Q: The target is an HXXXD-type acyl-transferase family protein from Rhynchospora.

Target sequence: MTLEILQSSLVIPSDDTPRERLSLLNLDRVAVCKHNCTIYLFKNNEGDKDFFSVEVLKSALAKALVMFYPLAGRHIIGHDGRDQIDCNAEGVLFVVARLERTADSIQFEPMSPENRDLFFPKQPQSSSLLEMLQVLCHNSYLSFSYSYKLRFIRIFI

Starting minibinder: LKFPNLEDVVDAADDDDDDDETIFPAFAIVIGLYATGADKVTVDEDENGREYNFGNTTMKPYFFKF

Predicted starting complex, target first:
């Protein structure tokens, strides 16, 4: 079982955002970075025909990134050797994929090895703080997941 | 809405783990509000976790570490 990739794009904040570098507290050159992965399952209880179209979700993401603008930036190492977030509004990778299953047929807890590998494949190191995946399921239910390059417990989030 | 500075974001996310209040649930809630046009979100909580309601749309978060 595999995802059919339909599109891939960078979503930038929908309005101007501060250009700044933010220091990461409690992160001293961590040798191992672990991804924090989350699935948000949105269900349409009334069967609305325009439920969470790709363009609606991308627009909503772009608006949310104005409020959460560091997420559209990149991880960098500052001149003093400290980890920083460069709030450069470079954007969030947004991937749309199709899965020929209903959202209700997918068990997320406990996460099966097949579903883990399907939604969260291993990736090379990236400077992106956030990547997002929208999965179009058979009954128009939506799910999306994302991963981080770094562990940001108290500084950013 | 203004984005808070890093200390305000950290304080809002704080280390109180019984509320499941993190920046990422807040981020998903904001996306939900913009995508649905809802004025507010309500929460249903039971022994199976929390669900967030945006009128005709519900959102359920699942958190993993790998």
């Amino acid at each position: 079982m595999t995802l059919e990739i339909l599109q891939s794009s960078l979503v930038i904040p929908s309005d101007d955002t501060p250009r700044e570098r933010l220091s990461l507290l409690n992160l001293d050159r961590v040798a191992v970075c672990k991804h924090n992965c989350t699935i948000y399952l949105f269900k349409n209880n009334e069967g609305d025909k325009d439920f969470f179209s790709v363009e609606v979700l991308k627009s909503a993401l772009a608006k949310a990134l104005v409020m959460f603008y560091p997420l559209a930036g990149r991880h960098i190492i500052g001149h003093d050797g400290r980890d920083q977030i460069d709030c450069n509004a470079e954007g969030v990778l947004f991937v749309v994929a199709r899965l020929e299953r209903t959202a209700d047929s997918i068990q997320f807890e406990p996460m099966s090895p097949e579903n883990r590998d399907l939604f969260f494949p291993k990736q090379p190191q990236s400077s992106s703080l956030l990547e997002m995946l929208q999965v179009l399921c058979h009954n128009s239910y939506l799910s999306f997941s994302y991963s981080y390059k770094l562990r940001f417990i108290r500084i950013f989030i | 809405l203004k984005f808070p500075n890093l200390e305000d974001v950290v304080d809002a996310a704080d280390d109180d783990d019984d509320d499941d209040e993190t920046i990422f649930p807040a981020f998903a809630i904001v996306i939900g509000l913009y995508a649905t046009g809802a004025d507010k979100v309500t929460v249903d909580e039971d022994e199976n976790g929390r669900e967030y309601n945006f009128g005709n749309t519900t959102m359920k978060p699942y958190f993993f570490k790998f």

A: Every structure and binding effect described here comes from computer prediction, not from measurement.

Q: Round 1 is F64Y. Binder F64, in strand 3, pairs its backbone with target C37 and rests against I39, F108, M111 and F120. What does adding a hydroxyl do?

A: Predicted binding is weaker. The binder adopts a different pose, where Y64 has no lasting target contact. The contacts don't reveal why it moves.

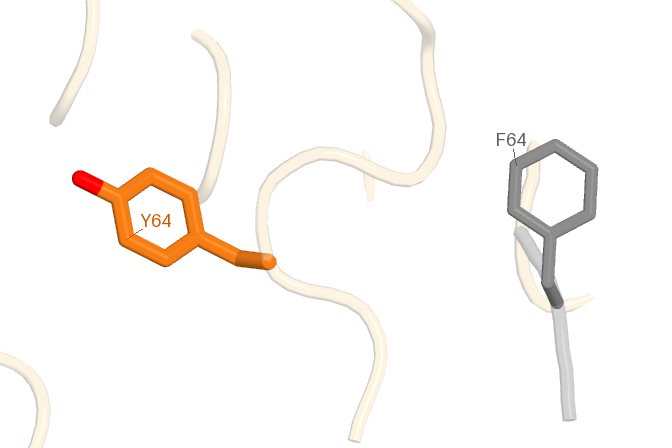
F64Y, with the old binder laid onto the new pose and no target residue close enough to draw; close-ups show old side chains gray, new ones orange and target residues blue. The close-ups each come from a single predicted structure, whose polar contacts are dashed; the text goes by what most predictions agree on, which may be fewer bonds.

Q: Round 2 is A35L, in helix 2, where the alanine touches target F52.

A: That is a large predicted loss, and the model cannot place the binder reliably. Leucine is probably too bulky for a spot where the helix lies close to the target.

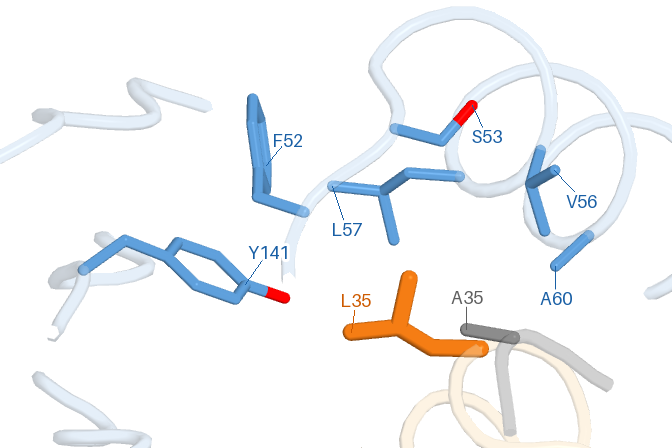
A35L with target F52, V56, L57 and A60.

Q: Round 3 is M59V. This strand 3 methionine lies against target Y40 and F42.

A: Computed binding goes down. Valine still touches both rings, and binder A26 and T57 pick up target F68 and F52. A long, flexible side chain may fit those rings better than a short, branched one.

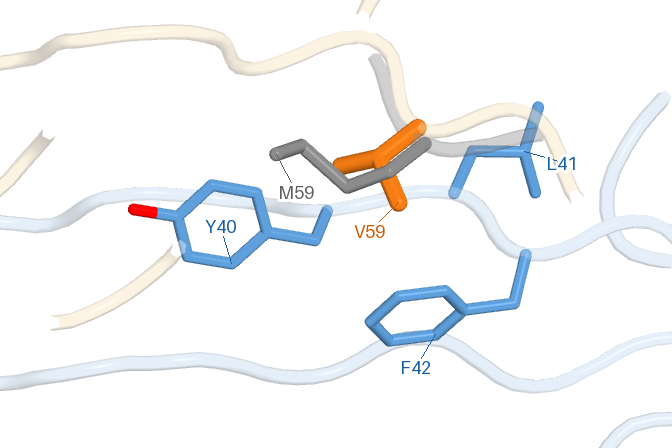
M59V with target Y40, L41 and F42.

Q: Round 4 is I23F/A26I/Y34Q, all in helix 2. I23 meets target F68 and I157, A26 grazes F68, and Y34 covers A60, K63 and A64.

A: Together they are expected to hurt, though with some doubt. F23 shifts to target L71, L150 and I153, while I26 still only brushes F68. Q34 loses target A64, and binder V30 loses M67. Poorer coverage of that target helix may be the cost, but no mutation is isolated.

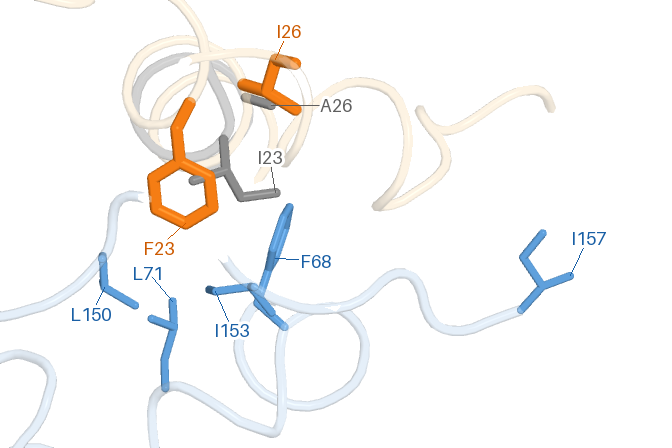
I23F and A26I with target F68, L71, L150, I153 and I157.

Q: Round 5 is F27L/Y34F/Y62W. In helix 2, F27 nestles among target L61, A64, L65, F68, L71 and L130, and Y34 covers A60, K63 and A64. Strand residue Y62 pairs with target I39 and touches F108 and E109.

A: By the model, this variant is far less likely to bind, and no dependable pose emerges. Leucine may underfill the hydrophobic pocket, tryptophan may crowd the strand, or the lost hydroxyl may matter; these cannot be separated.

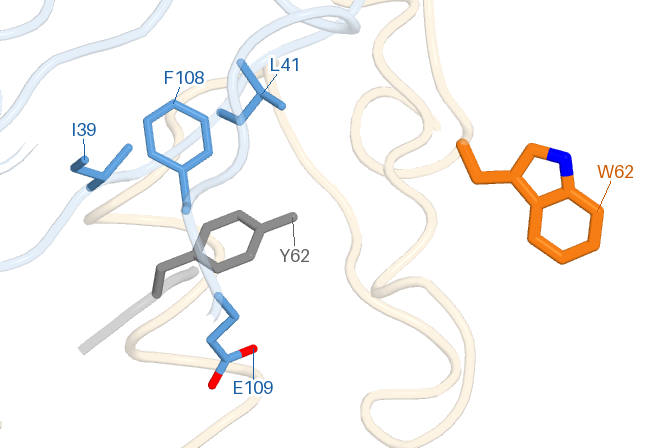
Y62W, laid onto the earlier design's pose, with target I39, L41, F108 and E109.

Q: Round 6 is V10L/N53K/F64Y. V10, in helix 1, grazes target I157; N53, in strand 2, has no persistent contact; and F64 lies against target I39, F108, M111 and F120.

A: Predicted binding is stronger, and this becomes the reference. Y64 keeps the old contacts, leans on target C37 and hydrogen-bonds to the F108 backbone. Binder T57 gains a hydrogen bond to target N44, and Y62 reaches L41. Neither L10 nor K53 holds a target contact. Since F64Y alone is a predicted loss, those two may help indirectly, but the contacts don't show how.

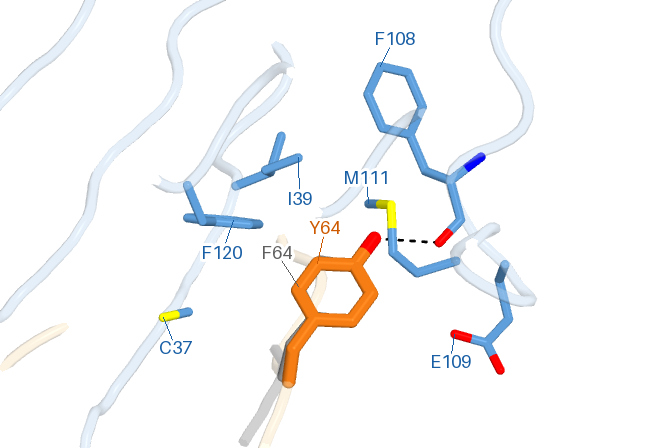
F64Y with target C37, I39, F108, M111 and F120.

Q: Round 7 is P25T. This helix 2 proline only skims target Y40.

A: Computed binding goes up, so T25 joins the reference. It rests against target Y40 and hydrogen-bonds to it through both backbone and side chain, while binder F66 gains target M111. Threonine offers a hydroxyl and a backbone NH, both missing from proline, which probably suits the polar tip of Y40.

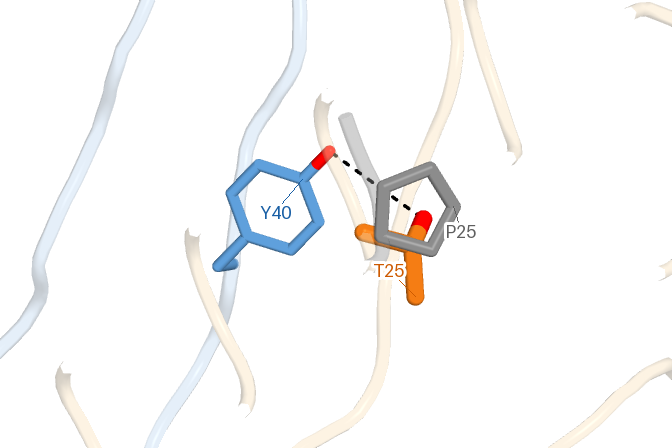
P25T with target Y40.

Q: Round 8 is M59T/Y62F/F66Y. M59 touches target Y40 and F42; Y62 touches I39, L41, F108 and E109; and the terminal F66 touches C37, M111, R116 and F120.

A: The result is a predicted loss. T59 gives up target Y40, F62 gives up F108, and binder T25 loses its hydrogen bonds to Y40. Y66 trades target M111 and R116 for contacts and hydrogen bonds with H35 and P121. A looser hold on Y40 is one plausible cause.

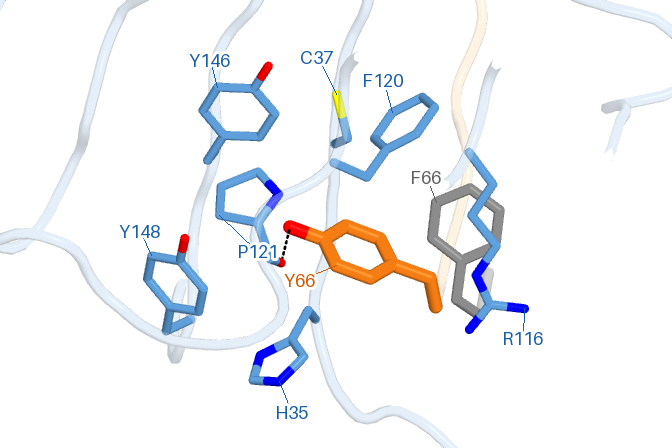
F66Y with target H35, C37, R116, F120 and P121.

Q: Round 9 is I23L, in helix 2. In the reference, I23 touches target I155.

A: Predicted binding is about the same, so the reference stays. Leucine meets target F68, I153 and F156 instead, apparently exchanging one hydrophobic fit for another.

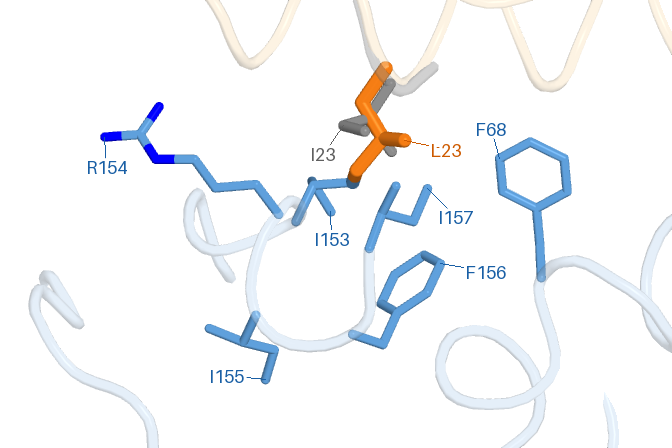
I23L with target F68, I153, I155 and F156.

Q: Round 10 is G32A, at a helix 2 glycine that brushes target F42.

A: Computed binding holds level, and G32 remains. The new methyl meets target F42 and binder I31 gains M132, but binder F54 loses F42, so the changes may cancel.

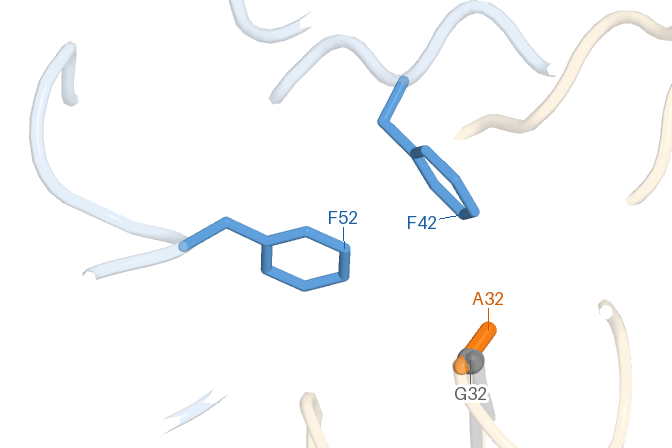
G32A with target F42 and F52.

Q: Round 11 is L1M, at the binder's N-terminus, which has no regular target contact.

A: The model sees little difference, and L1 stays. Methionine finds no partner either, which likely explains this, although binder F24 gains target Y148 and N56 hydrogen-bonds to E46.

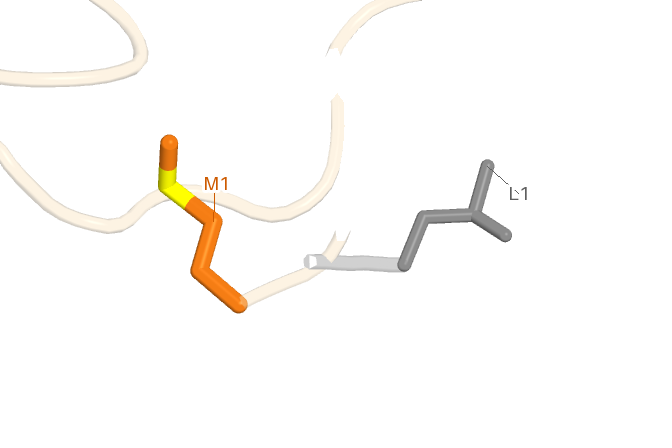
L1M, with the old binder laid onto the new pose and no target residue close enough to draw.

Q: Round 12 is Y64F. Binder Y64 touches target C37, I39, M111 and F120 and hydrogen-bonds to the F108 backbone.

A: Predicted binding hardly moves, and the reference keeps Y64. Phenylalanine preserves the backbone pairing and lies against target I39, F108, M111 and F120, while binder F66 loses M111. The hydroxyl looks dispensable here, so it is unlikely to explain round 6 by itself.

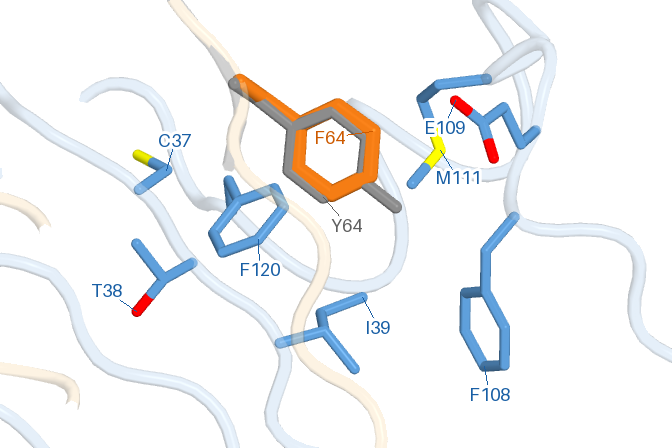
Y64F with target C37, I39, F108, M111 and F120.

Q: Round 13 is A28I/T57Q/M59I. A28, in helix 2, touches target Y40. In strand 3, T57 hydrogen-bonds to target N44 and touches F51, and M59 meets Y40 and F42.

A: This combination is expected to hurt. The new side chains keep those aromatic partners, but Q57 drops the bond to target N44. Binder F24 loses its hydrogen bond to target Y40, A26 loses F68, and F54 loses F42. Branched bulk may crowd Y40, though no single mutation can be blamed.

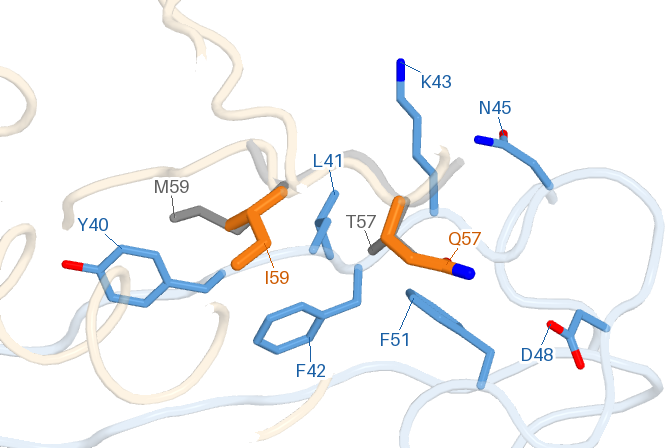
T57Q and M59I with target Y40, F42 and F51.

Q: Round 14 is K60E, a charge reversal in strand 3, where the backbone pairs with target L41.

A: It is neutral in the prediction and is not kept. E60 retains the pairing and forms a salt bridge with target K43, and binder N56 hydrogen-bonds to E46. Competition from water may leave such polar pairs worth little.

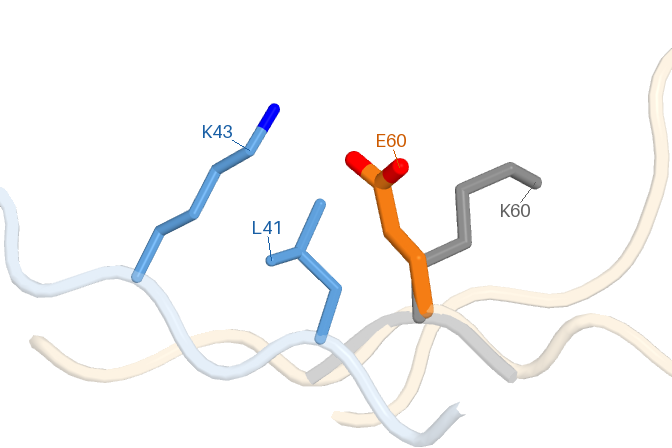
K60E with target L41 and K43.

Q: Round 15 is D20Q/F63Y/K65Y. D20, in helix 2, touches target R151 and hydrogen-bonds to N36 and the F152 and I153 backbone. Strand residue F63 touches target T38, and loop residue K65 sits near the like-charged R151.

A: Computed binding is essentially unchanged, as is the reference. Q20 hydrogen-bonds to target R151 instead, Y63 still meets T38, and Y65 has no stable partner. Relief from charge repulsion may offset the lost bonds.

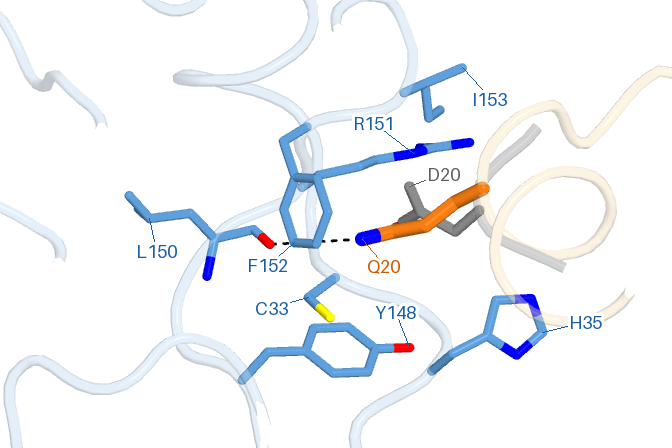
D20Q with target R151, F152 and I153.

Q: Round 16 is G32R/F54I/N56D. G32 brushes target F42, F54 in strand 2 rests on it, and loop residue N56 hydrogen-bonds through its backbone to target N45 and touches E46.

A: There is no clear predicted gain or loss, and none is kept. R32 lies against target F42 and hydrogen-bonds to Y141 and the F51 backbone. I54 leaves the target, D56 keeps N45 but loses E46, and binder A35 loses F52. Arginine's new contacts may balance the losses.

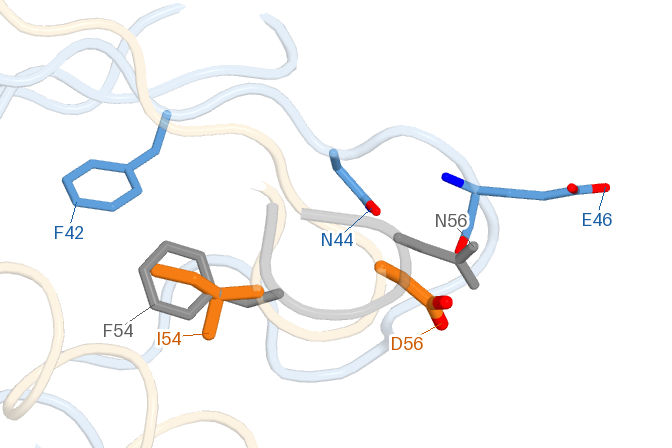
N56D and F54I with target F42, N44 and E46.

Q: Which design is best overall?

A: The round 7 design, carrying V10L/P25T/N53K/F64Y. Its predicted binding is far stronger than the starting design's, and its interface is modelled with confidence.

Final sequence: LKFPNLEDVLDAADDDDDDDETIFTAFAIVIGLYATGADKVTVDEDENGREYKFGNTTMKPYFYKF

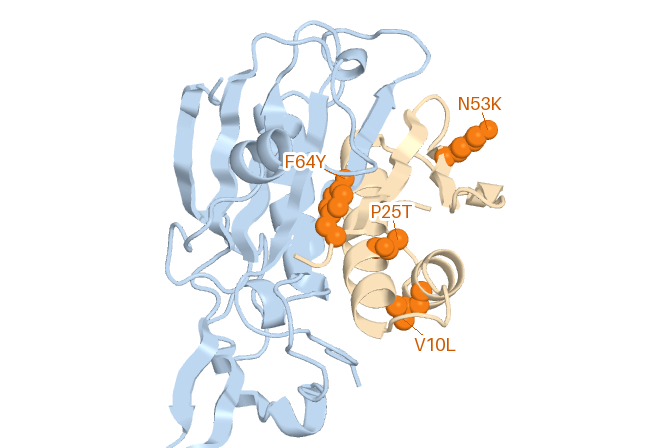
The final complex, with the target pale blue, the binder pale orange and side chains that differ from the start as orange spheres.

Q: What does this target want from a binder?

A: The predictions favor a hydrophobic helix paired with an edge strand. On the binder's helix, F27 fills the pocket around target L61, L65 and F68, supported by V30, I31 and Y34. Position 35 prefers alanine to leucine, and position 25 prefers threonine, hydrogen-bonded to target Y40.

The binder's strand pairs its backbone with target C37, I39, L41 and K43. It favors flexible methionine at 59 and carries aromatic rings at 62, 64 and the neighboring 66. Either phenylalanine or tyrosine serves at 64 once L10, T25 and K53 are present.

The predictions argue against bulk at 35, branched residues at 59, and changing F27, Y34 and Y62 together. Binder positions 1, 23, 32 and 60 tolerate some change, but an extra contact or salt bridge there brings no predicted gain.